Designing a minibinder against a SnoaL-like protein

The target was a SnoaL-like domain-containing protein from Bacillales.

Target sequence: MTDATTKLSQEAEEVVKSFLLFMLEKDMDQWIELWDDNAVFEFPYAPQNYPSKIEGKPAIYNYIKDFPQKMDLFKFSVPHIHHAAASNHVIVEFECEGQVIATGLPYNQKYVSVIQIKDKKIIHYKDYWNPLVAIEAFGGSMESFLNRDHQFEN

Starting binder: GFLDNLSPEKREEAEELIEALRADPSPDNIRAIAREVVELLPDPFDFRTVAFRIAEESTPAQARIFFQALLENGSPGRLFQLLNF

All structures and binding effects described here were computed, and none was measured experimentally.

1. In a word, the prediction for L82F/L83H was worse, and by a wide margin. The binder's Leu82 had touched target Phe138, while Leu83 nestled among target Met71, Tyr107, Trp129, Ala134 and Phe138. Polar histidine probably suited that greasy patch poorly, but the mutant could not be placed reliably, and neither replacement was tested alone.

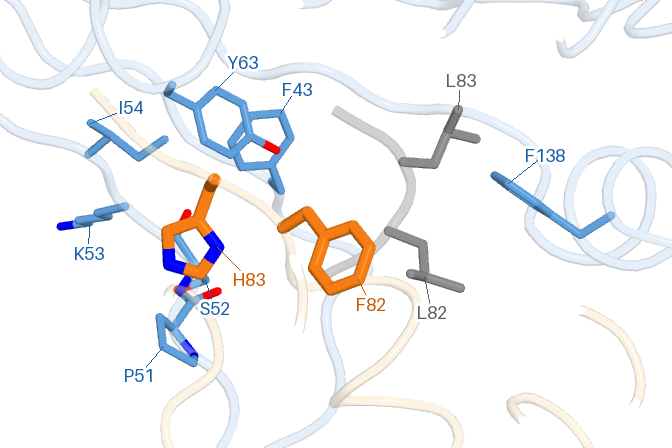
L82F/L83H overlaid on the baseline pose near target Tyr63 and Phe138, with old side chains gray, new ones orange and target residues blue. These views use one predicted model apiece and draw its polar contacts as dashes; only those that persist from model to model count as bonds in the text.

2. F52L/F85Y, placed in the baseline, seemed highly unfavorable to predicted binding. Binder Phe52 had rested against target Lys70 and Phe138, and Phe85 among target residues including Phe19, Phe67 and Phe94. No dependable arrangement emerged, perhaps because one ring was lost and the other brought a hydroxyl into largely nonpolar surroundings.

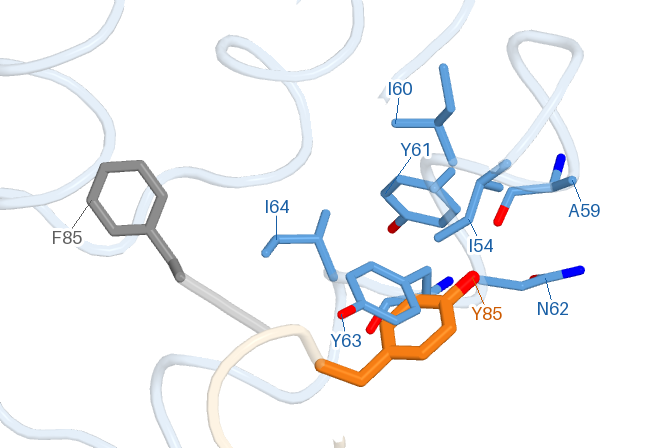
F85Y overlaid on the baseline pose near target Ile54, Tyr63 and Ile64.

3. The modelled consequence of E72P/F80W/N84H was greatly weakened binding. Binder Pro72 lost glutamate's contact with target Arg148 and may have strained helix 4. Trp80 kept the old contacts and added target Tyr50, while His84 bonded to target Tyr63 through its own backbone. Binder Ser75 also lost its hydrogen bond to Tyr50.

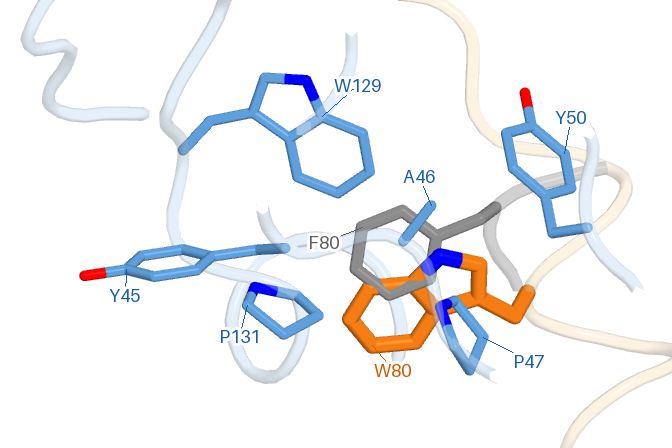
F80W with target Tyr45, Pro47, Tyr50 and Trp129.

4. Summed up briefly, A63V/R64N/E72Q was predicted to be much worse. Binder Ala63 had touched target Ala102, Arg64 had hydrogen-bonded to the backbone of target Thr103, and Glu72 had met target Arg148. Asparagine may have been too short to stand in for arginine, though the mutant's placement was too uncertain to tell.

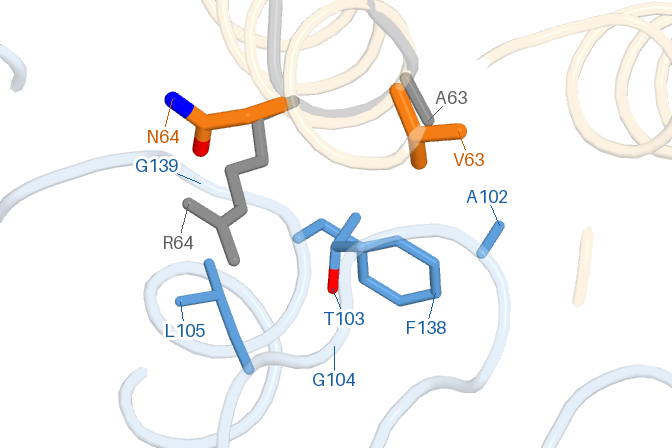
A63V/R64N overlaid on the baseline pose near target Ala102, Thr103 and Leu105.

5. In the baseline, S75I/F80M appeared very unfavorable to computed binding. Isoleucine lacked the hydroxyl that binder Ser75 had offered target Tyr50, and methionine lacked the flat ring that Phe80 had laid against target Tyr45, Pro47 and Trp129. Either loss could explain why no convincing complex emerged.

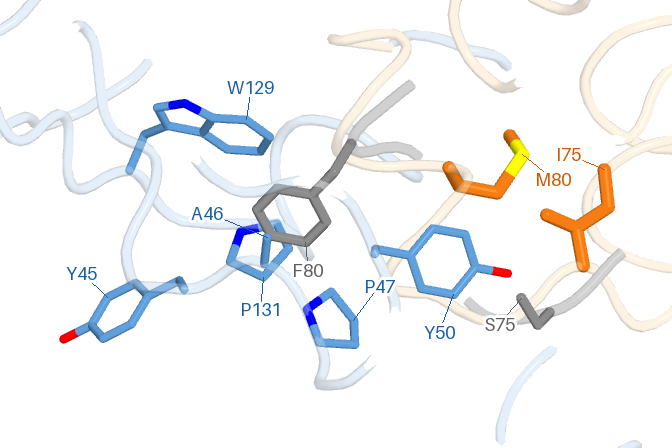
S75I/F80M overlaid on the baseline pose near target Pro47, Tyr50 and Trp129.

6. The predicted result of R64A/E72D/L82P/F85Y was severely weakened binding. Alanine removed the binder's long reach to target Thr103, and proline, replacing a leucine beside target Phe138, probably disturbed helix 5. Tyr85 again appeared in a mutant without a trustworthy placement, but its share of the blame was unclear.

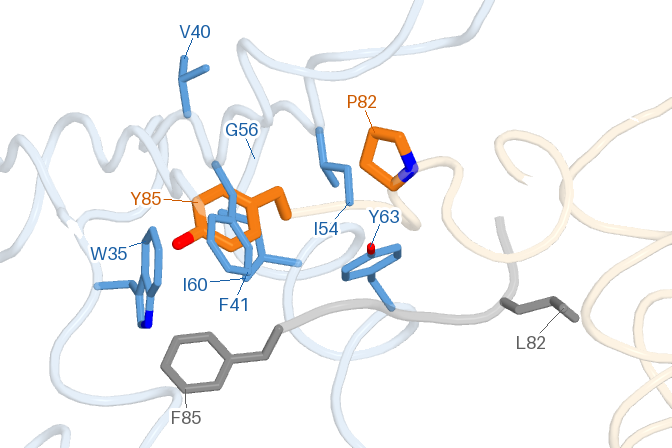
L82P/F85Y overlaid on the baseline pose near target Trp35, Phe41 and Tyr63.

7. The one-word prediction for L41F/R48S/I54V/S75T was better, and it became the baseline. Binder Arg48 had bonded to the backbone of target Tyr63 but sat near target Lys70, so serine plausibly relieved repulsion between positive charges. Thr75 gave up the hydrogen bond to target Tyr50, and Phe41 and Val54 made no lasting contact. Binder Phe2, Pro44 and Leu71 gained target Lys70, Tyr50 and Ile135, respectively, while Leu79 lost contacts. No single replacement could be credited.

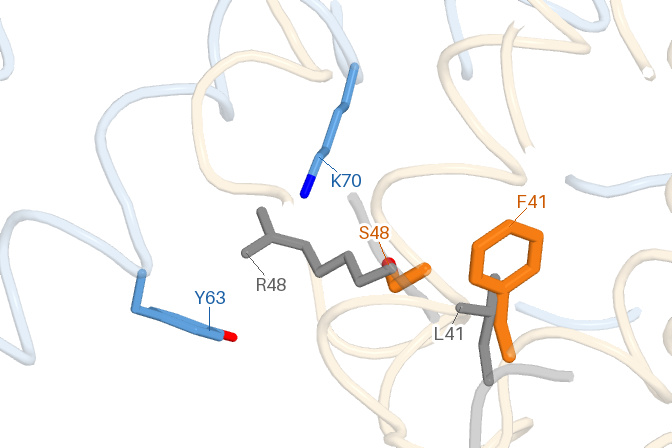
L41F/R48S with target Tyr63 and Lys70.

8. Added to this baseline, F80W/N84Y/F85W seemed strongly unfavorable to modelled binding. Binder Asn84, which by now hydrogen-bonded to target Tyr63 and Trp129, became a tyrosine that merely leaned on them. Trp80 added target Pro131 and Trp85 added target Met71, but binder Pro76 and Leu83 lost target Pro47 and Trp129, respectively. The larger rings may have crowded their neighbors.

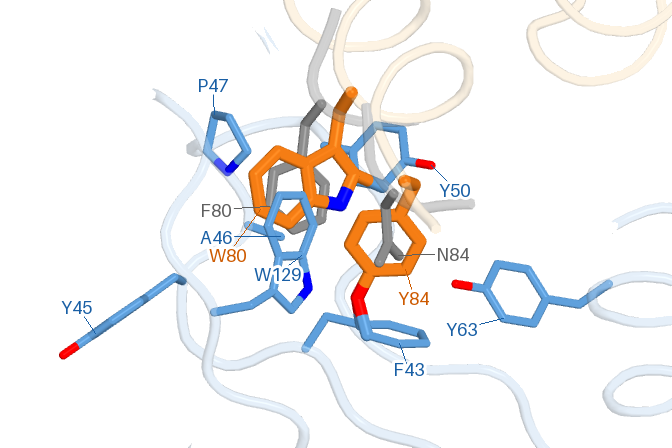
F80W/N84Y with target Phe43, Tyr45, Tyr63 and Trp129.

9. The computed consequence of F67Y/L71D was much weaker binding. Binder Tyr67 kept phenylalanine's partners, target Thr103 and Phe138, and added Ala102. Asp71 abandoned leucine's contact with target Ile135 for Gly140 and a hydrogen bond to the Ser141 backbone, and the binder shifted. Trading a hydrophobic contact for a charge may have been costly.

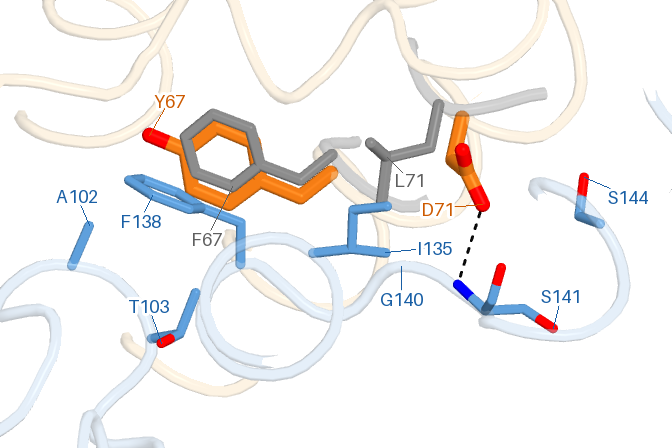
F67Y/L71D with target Thr103, Ile135, Phe138 and Ser141.

10. If I had to give G74P/Q81F one word, it would be worse, as predictions go. Binder Pro74 touched target Arg148 without glycine's backbone hydrogen bond, while Phe81 kept target Tyr50 and added Pro51. The binder moved, and its Asn84 left target Phe43 and swapped a bond to Tyr63 for one to Lys70, possibly a poor exchange.

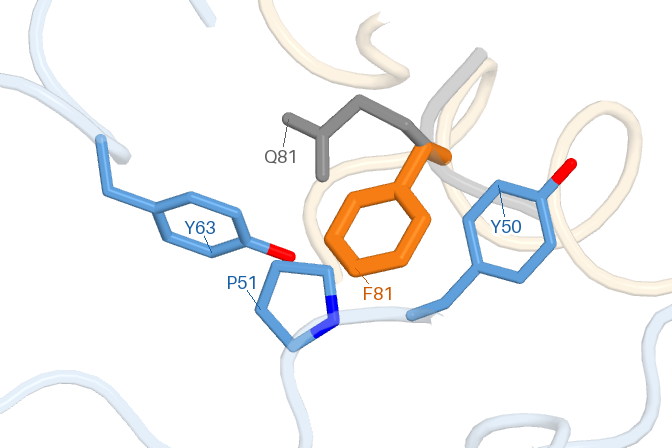
Q81F with target Tyr50, Pro51 and Tyr63.

11. E13A/S58L/R78Q appeared favorable to predicted binding and joined the baseline. Binder Arg78 had only grazed target Tyr50, and none of the new side chains held a contact. Binder Phe85 gained a backbone hydrogen bond to target Tyr111, while Leu82 left target Phe138. The benefit may therefore have been indirect.

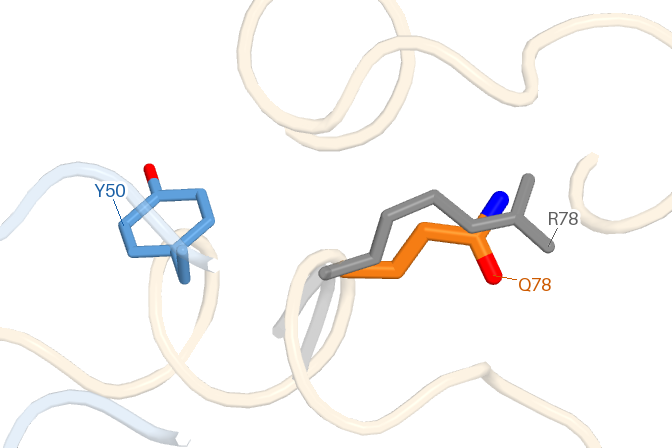
R78Q with target Tyr50.

12. The expected effect of F2S/L79Y was weakened binding. Serine erased binder Phe2's contacts with target Asp66 and Lys70. Tyr79 settled against target Phe145 and Arg148, which leucine had only brushed, but binder Phe85 lost its backbone hydrogen bonds to target Tyr107 and Tyr111. The losses apparently outweighed the new packing.

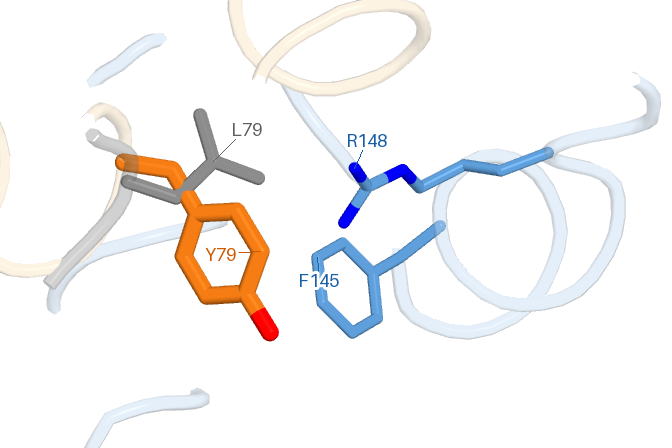
L79Y with target Phe145 and Arg148.

13. In a word, I18V/T49D was predicted to be better, and both replacements were carried forward. These binder positions, in helices 1 and 3, had no persistent contact with the target before or after, so the contacts did not explain the gain.

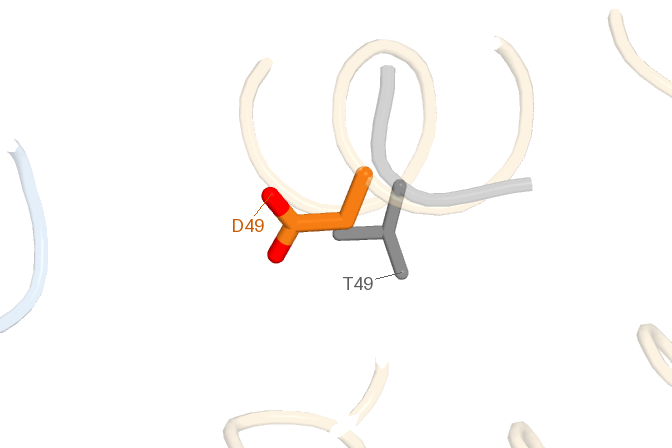
T49D, with no target residue near enough to draw.

14. F52R/R64K/N84D/F85A seemed deeply unfavorable to modelled binding in the new baseline. Alanine removed the binder ring lying against target Phe67, Met71, Tyr107 and Phe138. Arg52 put a positive charge where phenylalanine had met target Lys70, and Asp84 put a negative one at a site beside target Phe43 and Trp129. Any of these could have hurt, but the binder's position was left uncertain.

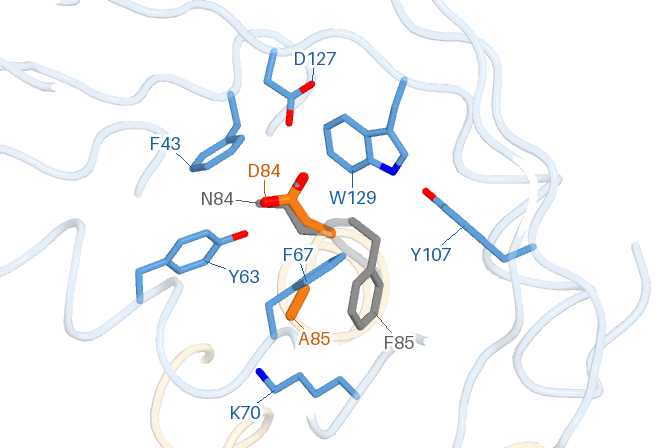
N84D/F85A overlaid on the baseline pose near target Tyr63, Phe67 and Trp129.

15. The predicted consequence of T59W/R64S/N73G/L79I was weaker binding. Binder Ser64 only skimmed target Thr103 and Leu105, losing arginine's hydrogen bond to the Thr103 backbone. Trp59, Gly73 and Ile79 held no contacts, although binder Leu71 regained target Ile135. Losing the arginine was the most visible candidate cause.

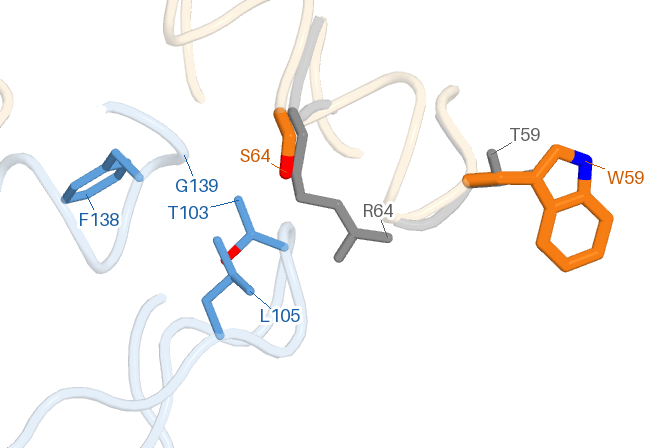
T59W/R64S with target Thr103, Leu105, Phe138 and Gly139.

16. Put briefly, the prediction for A55I/F80V was far worse. Binder Ile55 met target Ala102 more fully than alanine had, but Val80 kept only target Ala46 and Pro47, losing Phe43, Tyr45 and Trp129. Valine was probably too small for this aromatic patch. Binder Phe67 and Gln68 also lost contact with target Ala102 and Gly139, respectively.

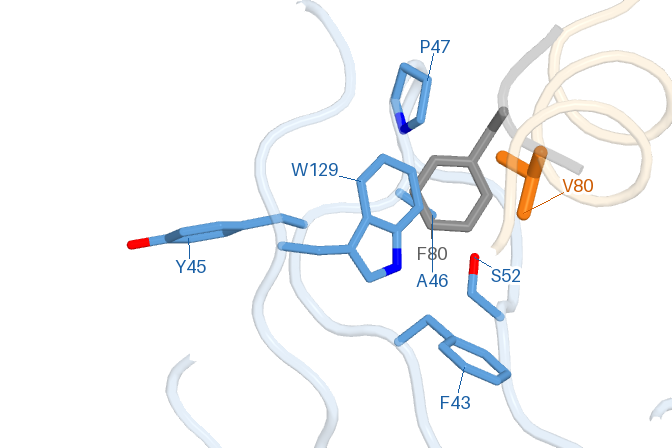
F80V with target Phe43, Tyr45, Pro47 and Trp129.

The best design combined E13A/I18V/L41F/R48S/T49D/I54V/S58L/S75T/R78Q. It was predicted to bind far better than the start, with a confidently modelled interface.

Final binder: GFLDNLSPEKREAAEELVEALRADPSPDNIRAIAREVVELFPDPFDFSDVAFRVAEELTPAQARIFFQALLENGTPGQLFQLLNF

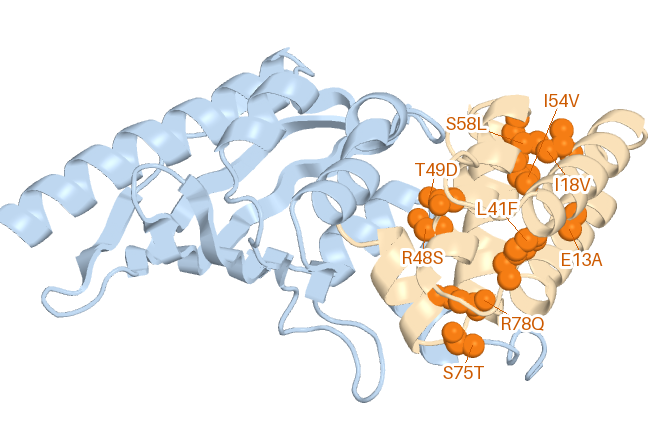
The final complex, with the target pale blue, the binder pale orange and the changed side chains as orange spheres.

The predictions favored preserving the binder's C-terminal anchors: aromatic Phe80 against target Phe43, Tyr45 and Trp129; aliphatic Leu83 against target Ala134, Ile135 and Phe138; compact, neutral Asn84 hydrogen-bonding to target Tyr63; and aromatic Phe85 against target Phe67 and Met71, its backbone bonded to Tyr111. They also favored keeping the binder's rings at Phe2, Phe52 and Phe67, around target Lys70 and Phe138, and the long Arg64 reaching the backbone of target Thr103.

Predicted gains came from mutants that changed peripheral or noncontacting positions, including one that removed a positive charge near target Lys70. The changes to avoid appeared to be resizing the anchors, adding polarity at hydrophobic contacts and putting proline in helices. Because every mutant combined replacements, these preferences for individual positions remained inferences.